Mutating a minibinder against a Nannocystis DUF4360 protein

The target was the DUF4360 domain-containing protein from Nannocystis.

Target sequence: MLSIHTFLKAQAALLGLLASLGAPDREGDEPFDAGDSGAEPELESEPLEAKPPKGFAIESVTVGGSGCPNDSDVTVEKKRFRAVYHTMVLKNPQGPALQSTHCVVSLSLRIPEGWQFAPAEVGIRTSADLADRITARVTSKYFFAGDPLSVTLKREFRGKYDDEEVHFEKIPEDSLVWSPCGEPTIFAFNASLQLNATKNEDGNGEVRVKAQRISRWRWRKC

Starting binder sequence: DVAEPYIQLSANEKSVDDIVQRGRDFLKEQGIENASLELLSAEPTDDPGIVKFTARLVFDPDGDTDAPEDLFDFLTRESLASQLQ

This is the structural model for those sequences.
Amino acid sequence: MLSIHTFLKAQAALLGLLASLGAPDREGDEPFDAGDSGAEPELESEPLEAKPPKGFAIESVTVGGSGCPNDSDVTVEKKRFRAVYHTMVLKNPQGPALQSTHCVVSLSLRIPEGWQFAPAEVGIRTSADLADRITARVTSKYFFAGDPLSVTLKREFRGKYDDEEVHFEKIPEDSLVWSPCGEPTIFAFNASLQLNATKNEDGNGEVRVKAQRISRWRWRKC
Amino acid sequence: DVAEPYIQLSANEKSVDDIVQRGRDFLKEQGIENASLELLSAEPTDDPGIVKFTARLVFDPDGDTDAPEDLFDFLTRESLASQLQ
Repeated sequence: MLSIHTFLKAQAALLGLLASLGAPDREGDEPFDAGDSGAEPELESEPLEAKPPKGFAIESVTVGGSGCPNDSDVTVEKKRFRAVYHTMVLKNPQGPALQSTHCVVSLSLRIPEGWQFAPAEVGIRTSADLADRITARVTSKYFFAGDPLSVTLKREFRGKYDDEEVHFEKIPEDSLVWSPCGEPTIFAFNASLQLNATKNEDGNGEVRVKAQRISRWRWRKC
Repeated sequence: DVAEPYIQLSANEKSVDDIVQRGRDFLKEQGIENASLELLSAEPTDDPGIVKFTARLVFDPDGDTDAPEDLFDFLTRESLASQLQ
């Protein structure tokens, strides 16, 4: 009896790939739901990643930035590590031809002794509506205060362009950025926008960050 | 056309002037010579010893268009680190 189990798995993976190409499931199955008042069915059907160890807490949230000057400018869902942005937008020609703004959401974390936390998959929902020769850039960063390492995502948009995107990035295991071992820390979501209309100053341009989150995370003993 | 984005961050109140000066030094070290950073205000927060400050970046957009993003990141990190005390 041959047990060429490994050999047959490689062939089955190729067939599974072809089937996947032809079957769109729901495009927004992940889960930057812009959130209306009545429903977050995708959020409720989404399992939390690993359960936090005993003693973990999110003790406070702060919001700041020229793109979110008031606390009400961001809705923060602490349990989901999710931020919904209400004012993170740049518009042309309603402002200077080159515009930039930023927003920081900070979570004060209590990390139990002997444990570390790391984001493992991050995501961002953006929209851009750009006339020809107008460009936009969206940068998001995730990091712990005092640590120079971060997870960074950049997306650039070039006019003519009009769409909304949800982008998720899985962080390779060897690239995870871990919290300090068993110490209180501050975890930050940092988003910034640029709108560059210097080559078409009269053209319409808009770029927006709608939401940002950690969609998967890890806990480990240290 | 001059771009004037502003920065708004929370920091240890005793560190704000140093953080803003380190922001100016950062711009110089990056070779961004036609830029200025000005502290506009610092307001108390509910956390004792933590203020929310506002600063304005003025820079020449014909220069390095990455300057606002790089400065946002730098000042955010310095501001959050100042709160770990």

Every structure and outcome here reflects a computed prediction of the interface, and none was measured at the bench.

1. The first step put lysine in place of Glu69, in the binder's second helix, and came out far behind the starting design in the prediction. The glutamate had formed a salt bridge with target Arg137 and a hydrogen bond with target Thr139. Lysine still lay against the threonine but made neither bond, and its positive charge was probably unwelcome near the arginine.

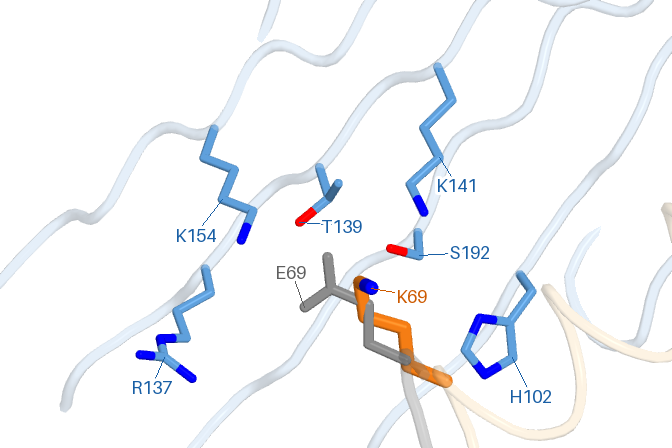
Lysine (orange) in place of binder Glu69 (gray), with target residues in blue, including Arg137, Thr139 and Lys141. Throughout, dashed lines are the polar contacts of just the one model drawn; the text follows the consensus of the predictions, so the two can differ.

2. With leucine in place of Asp47, in a binder loop, the design came out ahead, and the mutation was kept. Aspartate had made no consistent contact, whereas leucine grazed target Thr62 and the binder shifted. So light a touch hardly explains the gain, though losing the charge may have helped.

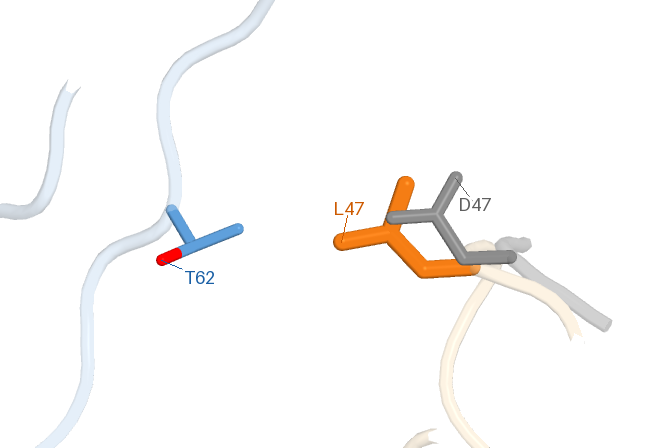
Leucine in place of binder Asp47, near target Thr62.

3. Histidine in place of Ser10, in the binder's first strand, moved the prediction far ahead of the best design so far and was carried forward. Serine had found no steady partner, but histidine rested against target Thr62 as the pose adjusted. The larger ring plausibly spanned a gap that serine filled poorly.

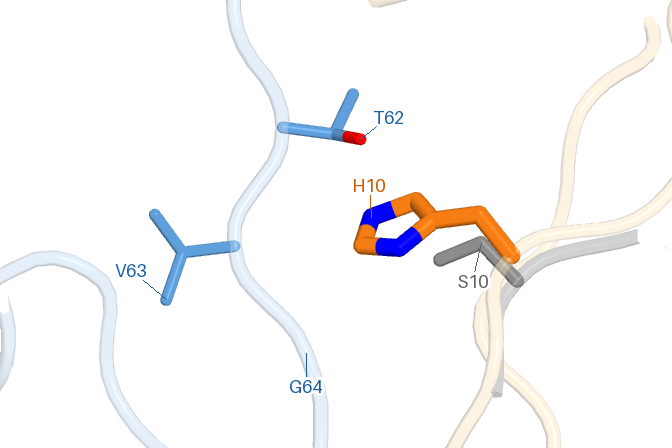
Histidine in place of binder Ser10, beside target Thr62, Val63 and Gly64.

4. This step combined alanine in place of Leu47 with two mutations in the binder's second helix, methionine in place of Phe72 and phenylalanine in place of Leu84. It fell far behind. Alanine gave up light contact with target Ser60 and Thr62, while methionine covered the same stretch as the old ring, target Ser100 to His102. Phe84 stayed on target Ile186 but traded Ala145 for Thr185. The loss could not be assigned to any one mutation.

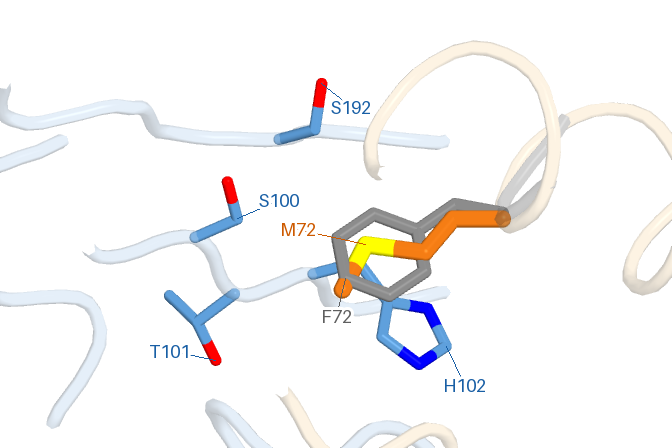
Methionine in place of binder Phe72, with target Ser100, Thr101, His102 and Ser192.

5. Leucine in place of Pro68, in the binder's second helix, came out behind. Both side chains sat against target Ser100, but the binder moved: its Gln8 and Leu9 let go of target His102, and its Phe59 left target Leu98. The compact proline may have allowed a seating that leucine disturbed.

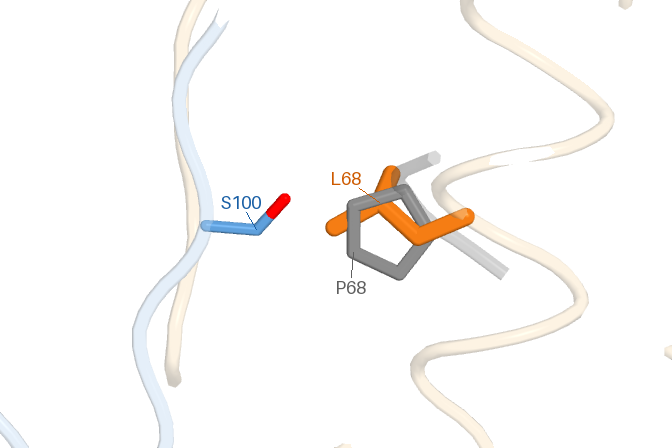
Leucine in place of binder Pro68 near target Ser100, with the old binder overlaid on the new pose.

6. Proline in place of Thr65, in a binder loop, was joined by glycine in place of Phe72 and alanine in place of Thr76, both in the second helix. The trio came out ahead and was kept, along with Leu47 and His10. Proline preserved the packing against target Leu98 and the backbone hydrogen bond to target Gln194. Glycine lost the ring's contacts, and alanine only brushed target Val104, Phe143 and Asn190. Meanwhile binder Leu9 reached target Val104, binder Asp66 bonded to target Gln194, and binder Glu69 met target Ser192 while losing a salt bridge to Lys154. Smaller side chains may have let their neighbours settle in, but no mutation was tested alone.

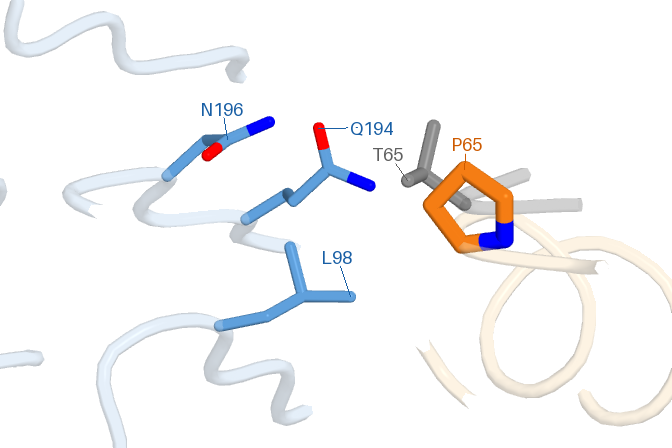
Proline in place of binder Thr65, with target Leu98, Gln194 and Asn196.

7. Next the binder took asparagine in place of Gln8, in the first strand, and two reversions, serine in place of His10 and phenylalanine in place of Gly72. The prediction put it far behind. Asn8 kept the backbone pairing with target Gly65 but lacked glutamine's side-chain bond to that residue and its backbone bond to target His102. The restored ring packed broadly, including against target His102 and Val104, yet the pose changed and binder Tyr6 left target Ser66. The added packing apparently could not offset a disturbed strand.

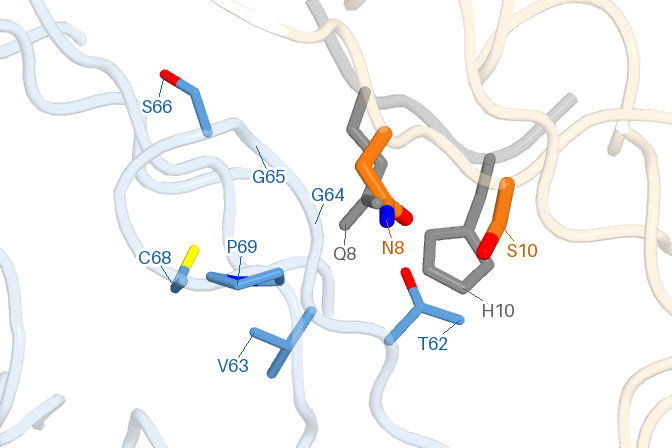
Asparagine in place of binder Gln8 and serine in place of His10, along target Thr62 to Ser66.

8. Valine in place of Asp73, in the binder's second helix, left the design far behind. Aspartate had lain against target Lys141 and formed a salt bridge with it, whereas valine made no lasting contact. The binder shifted, also losing contacts with target Leu98, Ser100 and Gln194, which suggests that the charge pair helped position the helix.

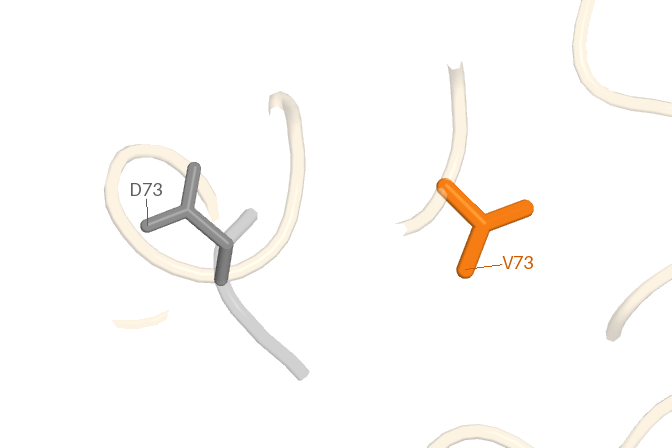
Valine in place of binder Asp73, with the old binder overlaid on the new pose and no target residue close enough to draw.

9. With leucine in place of Tyr6, in the binder's first strand, the result was far behind the best design so far. The backbone hydrogen bond to target Ser66 survived, but the packing against it did not. Binder Gln8 also lost its side-chain bond to target Gly65, and binder Pro61 and Pro68 came away from target Leu98 and Ser100. A branched side chain seemed a poor substitute for a flat ring.

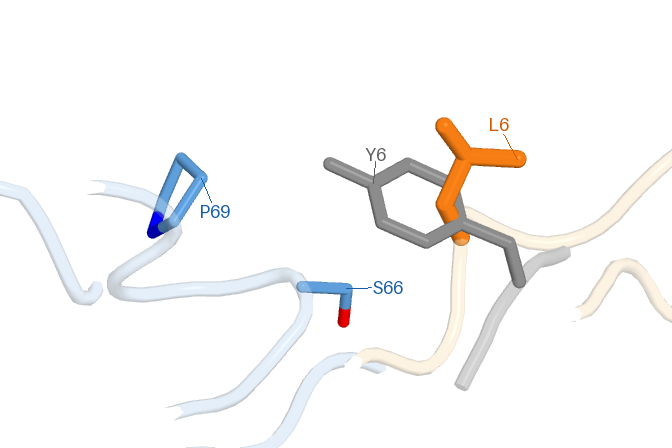
Leucine in place of binder Tyr6, beside target Ser66 and Pro69.

10. Arginine in place of Asp66, at the start of the binder's second helix, came out behind in the prediction. Aspartate had made a salt bridge with target Arg137 and a hydrogen bond with target Gln194. The new arginine lost both and lay against Arg137, so repulsion between like charges probably contributed to the altered pose.

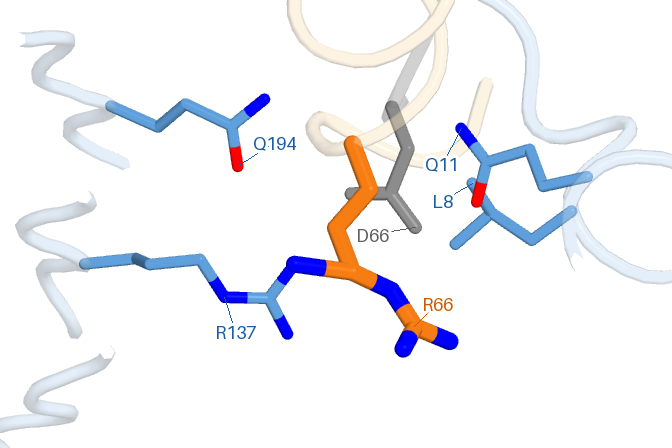
Arginine in place of binder Asp66 near target Arg137 and Gln194, with the old binder overlaid on the new pose.

11. Putting arginine in place of Leu47, in the binder loop, sent the design far behind. Leucine had only skimmed target Ser60 and Thr62, while arginine pressed against Thr62. The binder's N-terminus gained contacts, but packing on target Ser66 and hydrogen bonds to the backbone of target Val63 and Gly65 disappeared. Since leucine also outdid aspartate, this position seemed to disfavor either charge.

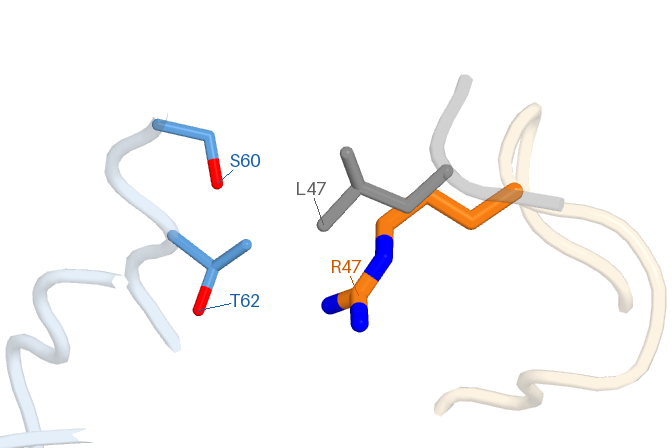
Arginine in place of binder Leu47, with target Ser60 and Thr62.

12. Glutamine in place of Glu69, in the binder's second helix, finished far behind. The neutral amide bonded to target Gln194, abandoning the salt bridge to target Arg137 and the contacts with Thr139 and Ser192. Glutamine is nearly the same shape as glutamate, so this result, like that for lysine, pointed to the negative charge as the important feature.

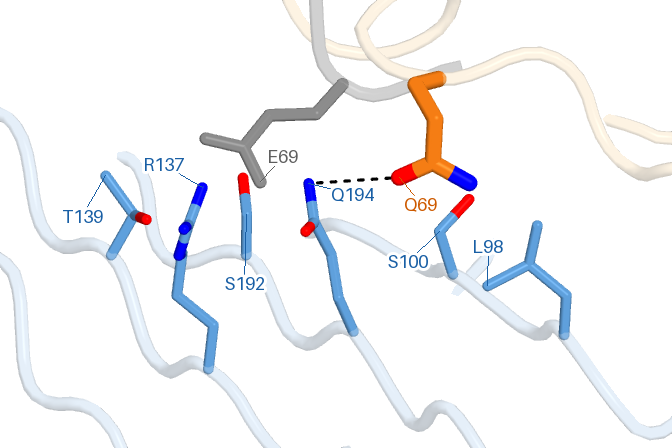
Glutamine in place of binder Glu69, among target residues including Arg137, Thr139, Ser192 and Gln194.

13. Glutamine in place of Tyr6 and serine in place of Ile7, in the binder's first strand, went in with methionine in place of Ala76, in the second helix. Together they came out far behind. Methionine packed more fully against target Val104, Phe143 and Asn190, and serine grazed target His102 just as isoleucine had. Gln6, however, lost the backbone bond to target Ser66, and binder Gln8 lost contacts with target Gly65 and His102. The loosened strand was a likely cause, though the mutations' effects could not be separated.

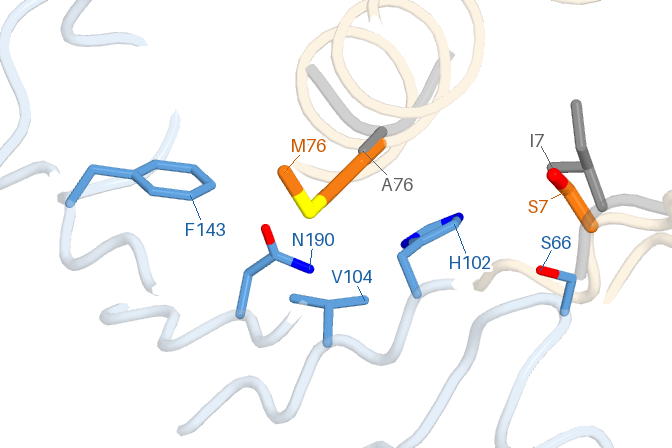
Methionine in place of binder Ala76 and serine in place of Ile7, with target Ser66, His102, Val104, Phe143 and Asn190.

14. A binder with methionine in place of Leu47, asparagine in place of Asp66 and leucine in place of Ala81 also landed far behind. Methionine leaned on target Thr62, and Leu81, in the second helix, touched target Ala145 and Gly146 as lightly as alanine had. Asparagine reduced the salt bridge with target Arg137 to a hydrogen bond and dropped the bond to target Gln194. A cost from losing that charge would agree with step 10, but the other mutations may have contributed.

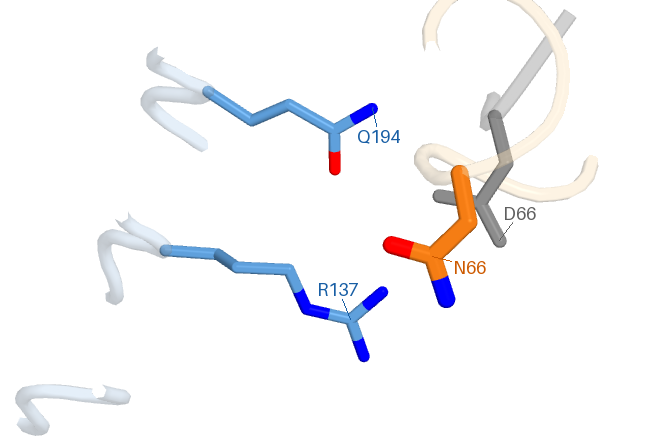
Asparagine in place of binder Asp66, with target Arg137 and Gln194.

15. Phenylalanine in place of Tyr6, in the binder's first strand, came out about level with the best design so far, and tyrosine stayed. Like leucine, it kept the backbone bond to target Ser66 without the packing, so that packing alone could not explain step 9. The aromatic ring appeared to matter and the hydroxyl to be dispensable.

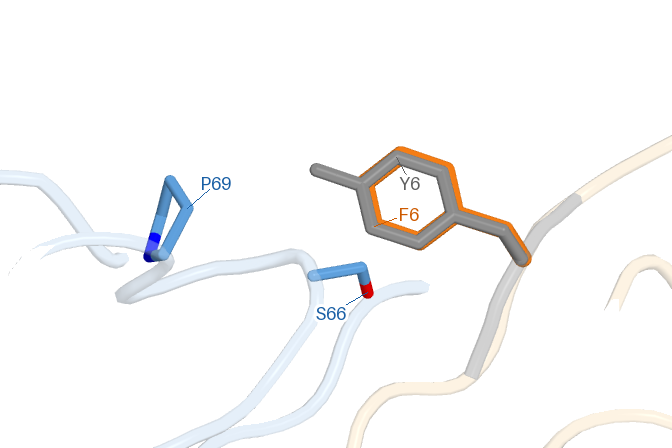
Phenylalanine in place of binder Tyr6, beside target Ser66 and Pro69.

16. Serine in place of His10, this time the binder's only mutation, came out far behind. Packing against target Thr62 dwindled to a faint touch, the binder moved, and its Gln8 lost contacts with target Gly65 and His102. New contacts, including a salt bridge from binder Lys52 to target Asp71, did not compensate. Together with step 3, this suggested that histidine helped seat the first strand.

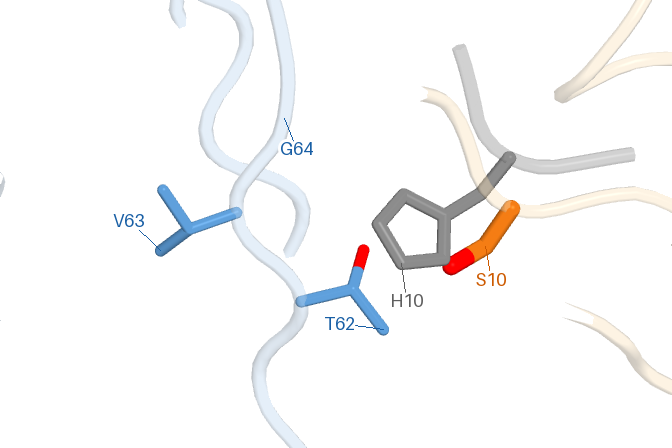
Serine in place of binder His10, beside target Thr62, Val63 and Gly64.

The best design overall came from step 6 and carried His10, Leu47, Pro65, Gly72 and Ala76. It came out far ahead of the start, with a confidently predicted interface.

Final binder sequence: DVAEPYIQLHANEKSVDDIVQRGRDFLKEQGIENASLELLSAEPTDLPGIVKFTARLVFDPDGDPDAPEDLGDFLARESLASQLQ

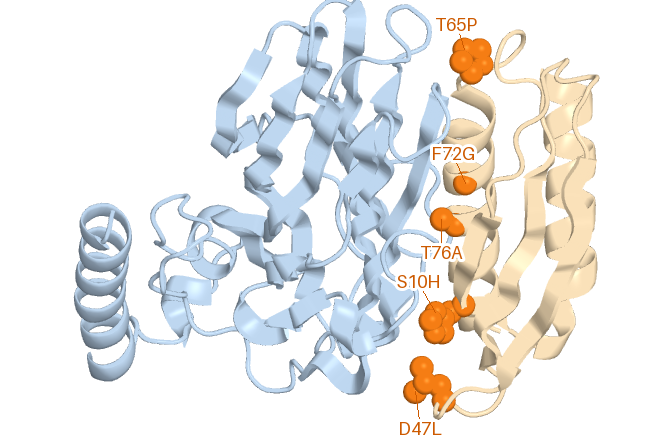
The whole final complex, with the target pale blue, the binder pale orange and side chains that differ from the start as orange spheres.

Against this target, the predictions favored a binder strand hydrogen-bonded to target Gly65 and Ser66, with an aromatic residue at binder position 6, Gln8 keeping its bonds, and His10 against target Thr62. They also favored an acidic helix face, with binder Asp66 and Glu69 meeting target Arg137 and binder Asp73 meeting target Lys141. Proline was preferred at binder position 68 and leucine at 47, while Pro65, Gly72 and Ala76 were supported only as a set. Binder Arg77, Leu80 and Leu84 covered the patch around target Phe143, Ala145 and Ile186, though none was varied alone. The predictions argued against neutralizing or reversing the three acids, charging position 47, shrinking His10 to serine, or gaining packing elsewhere at the expense of the strand's hydrogen bonds.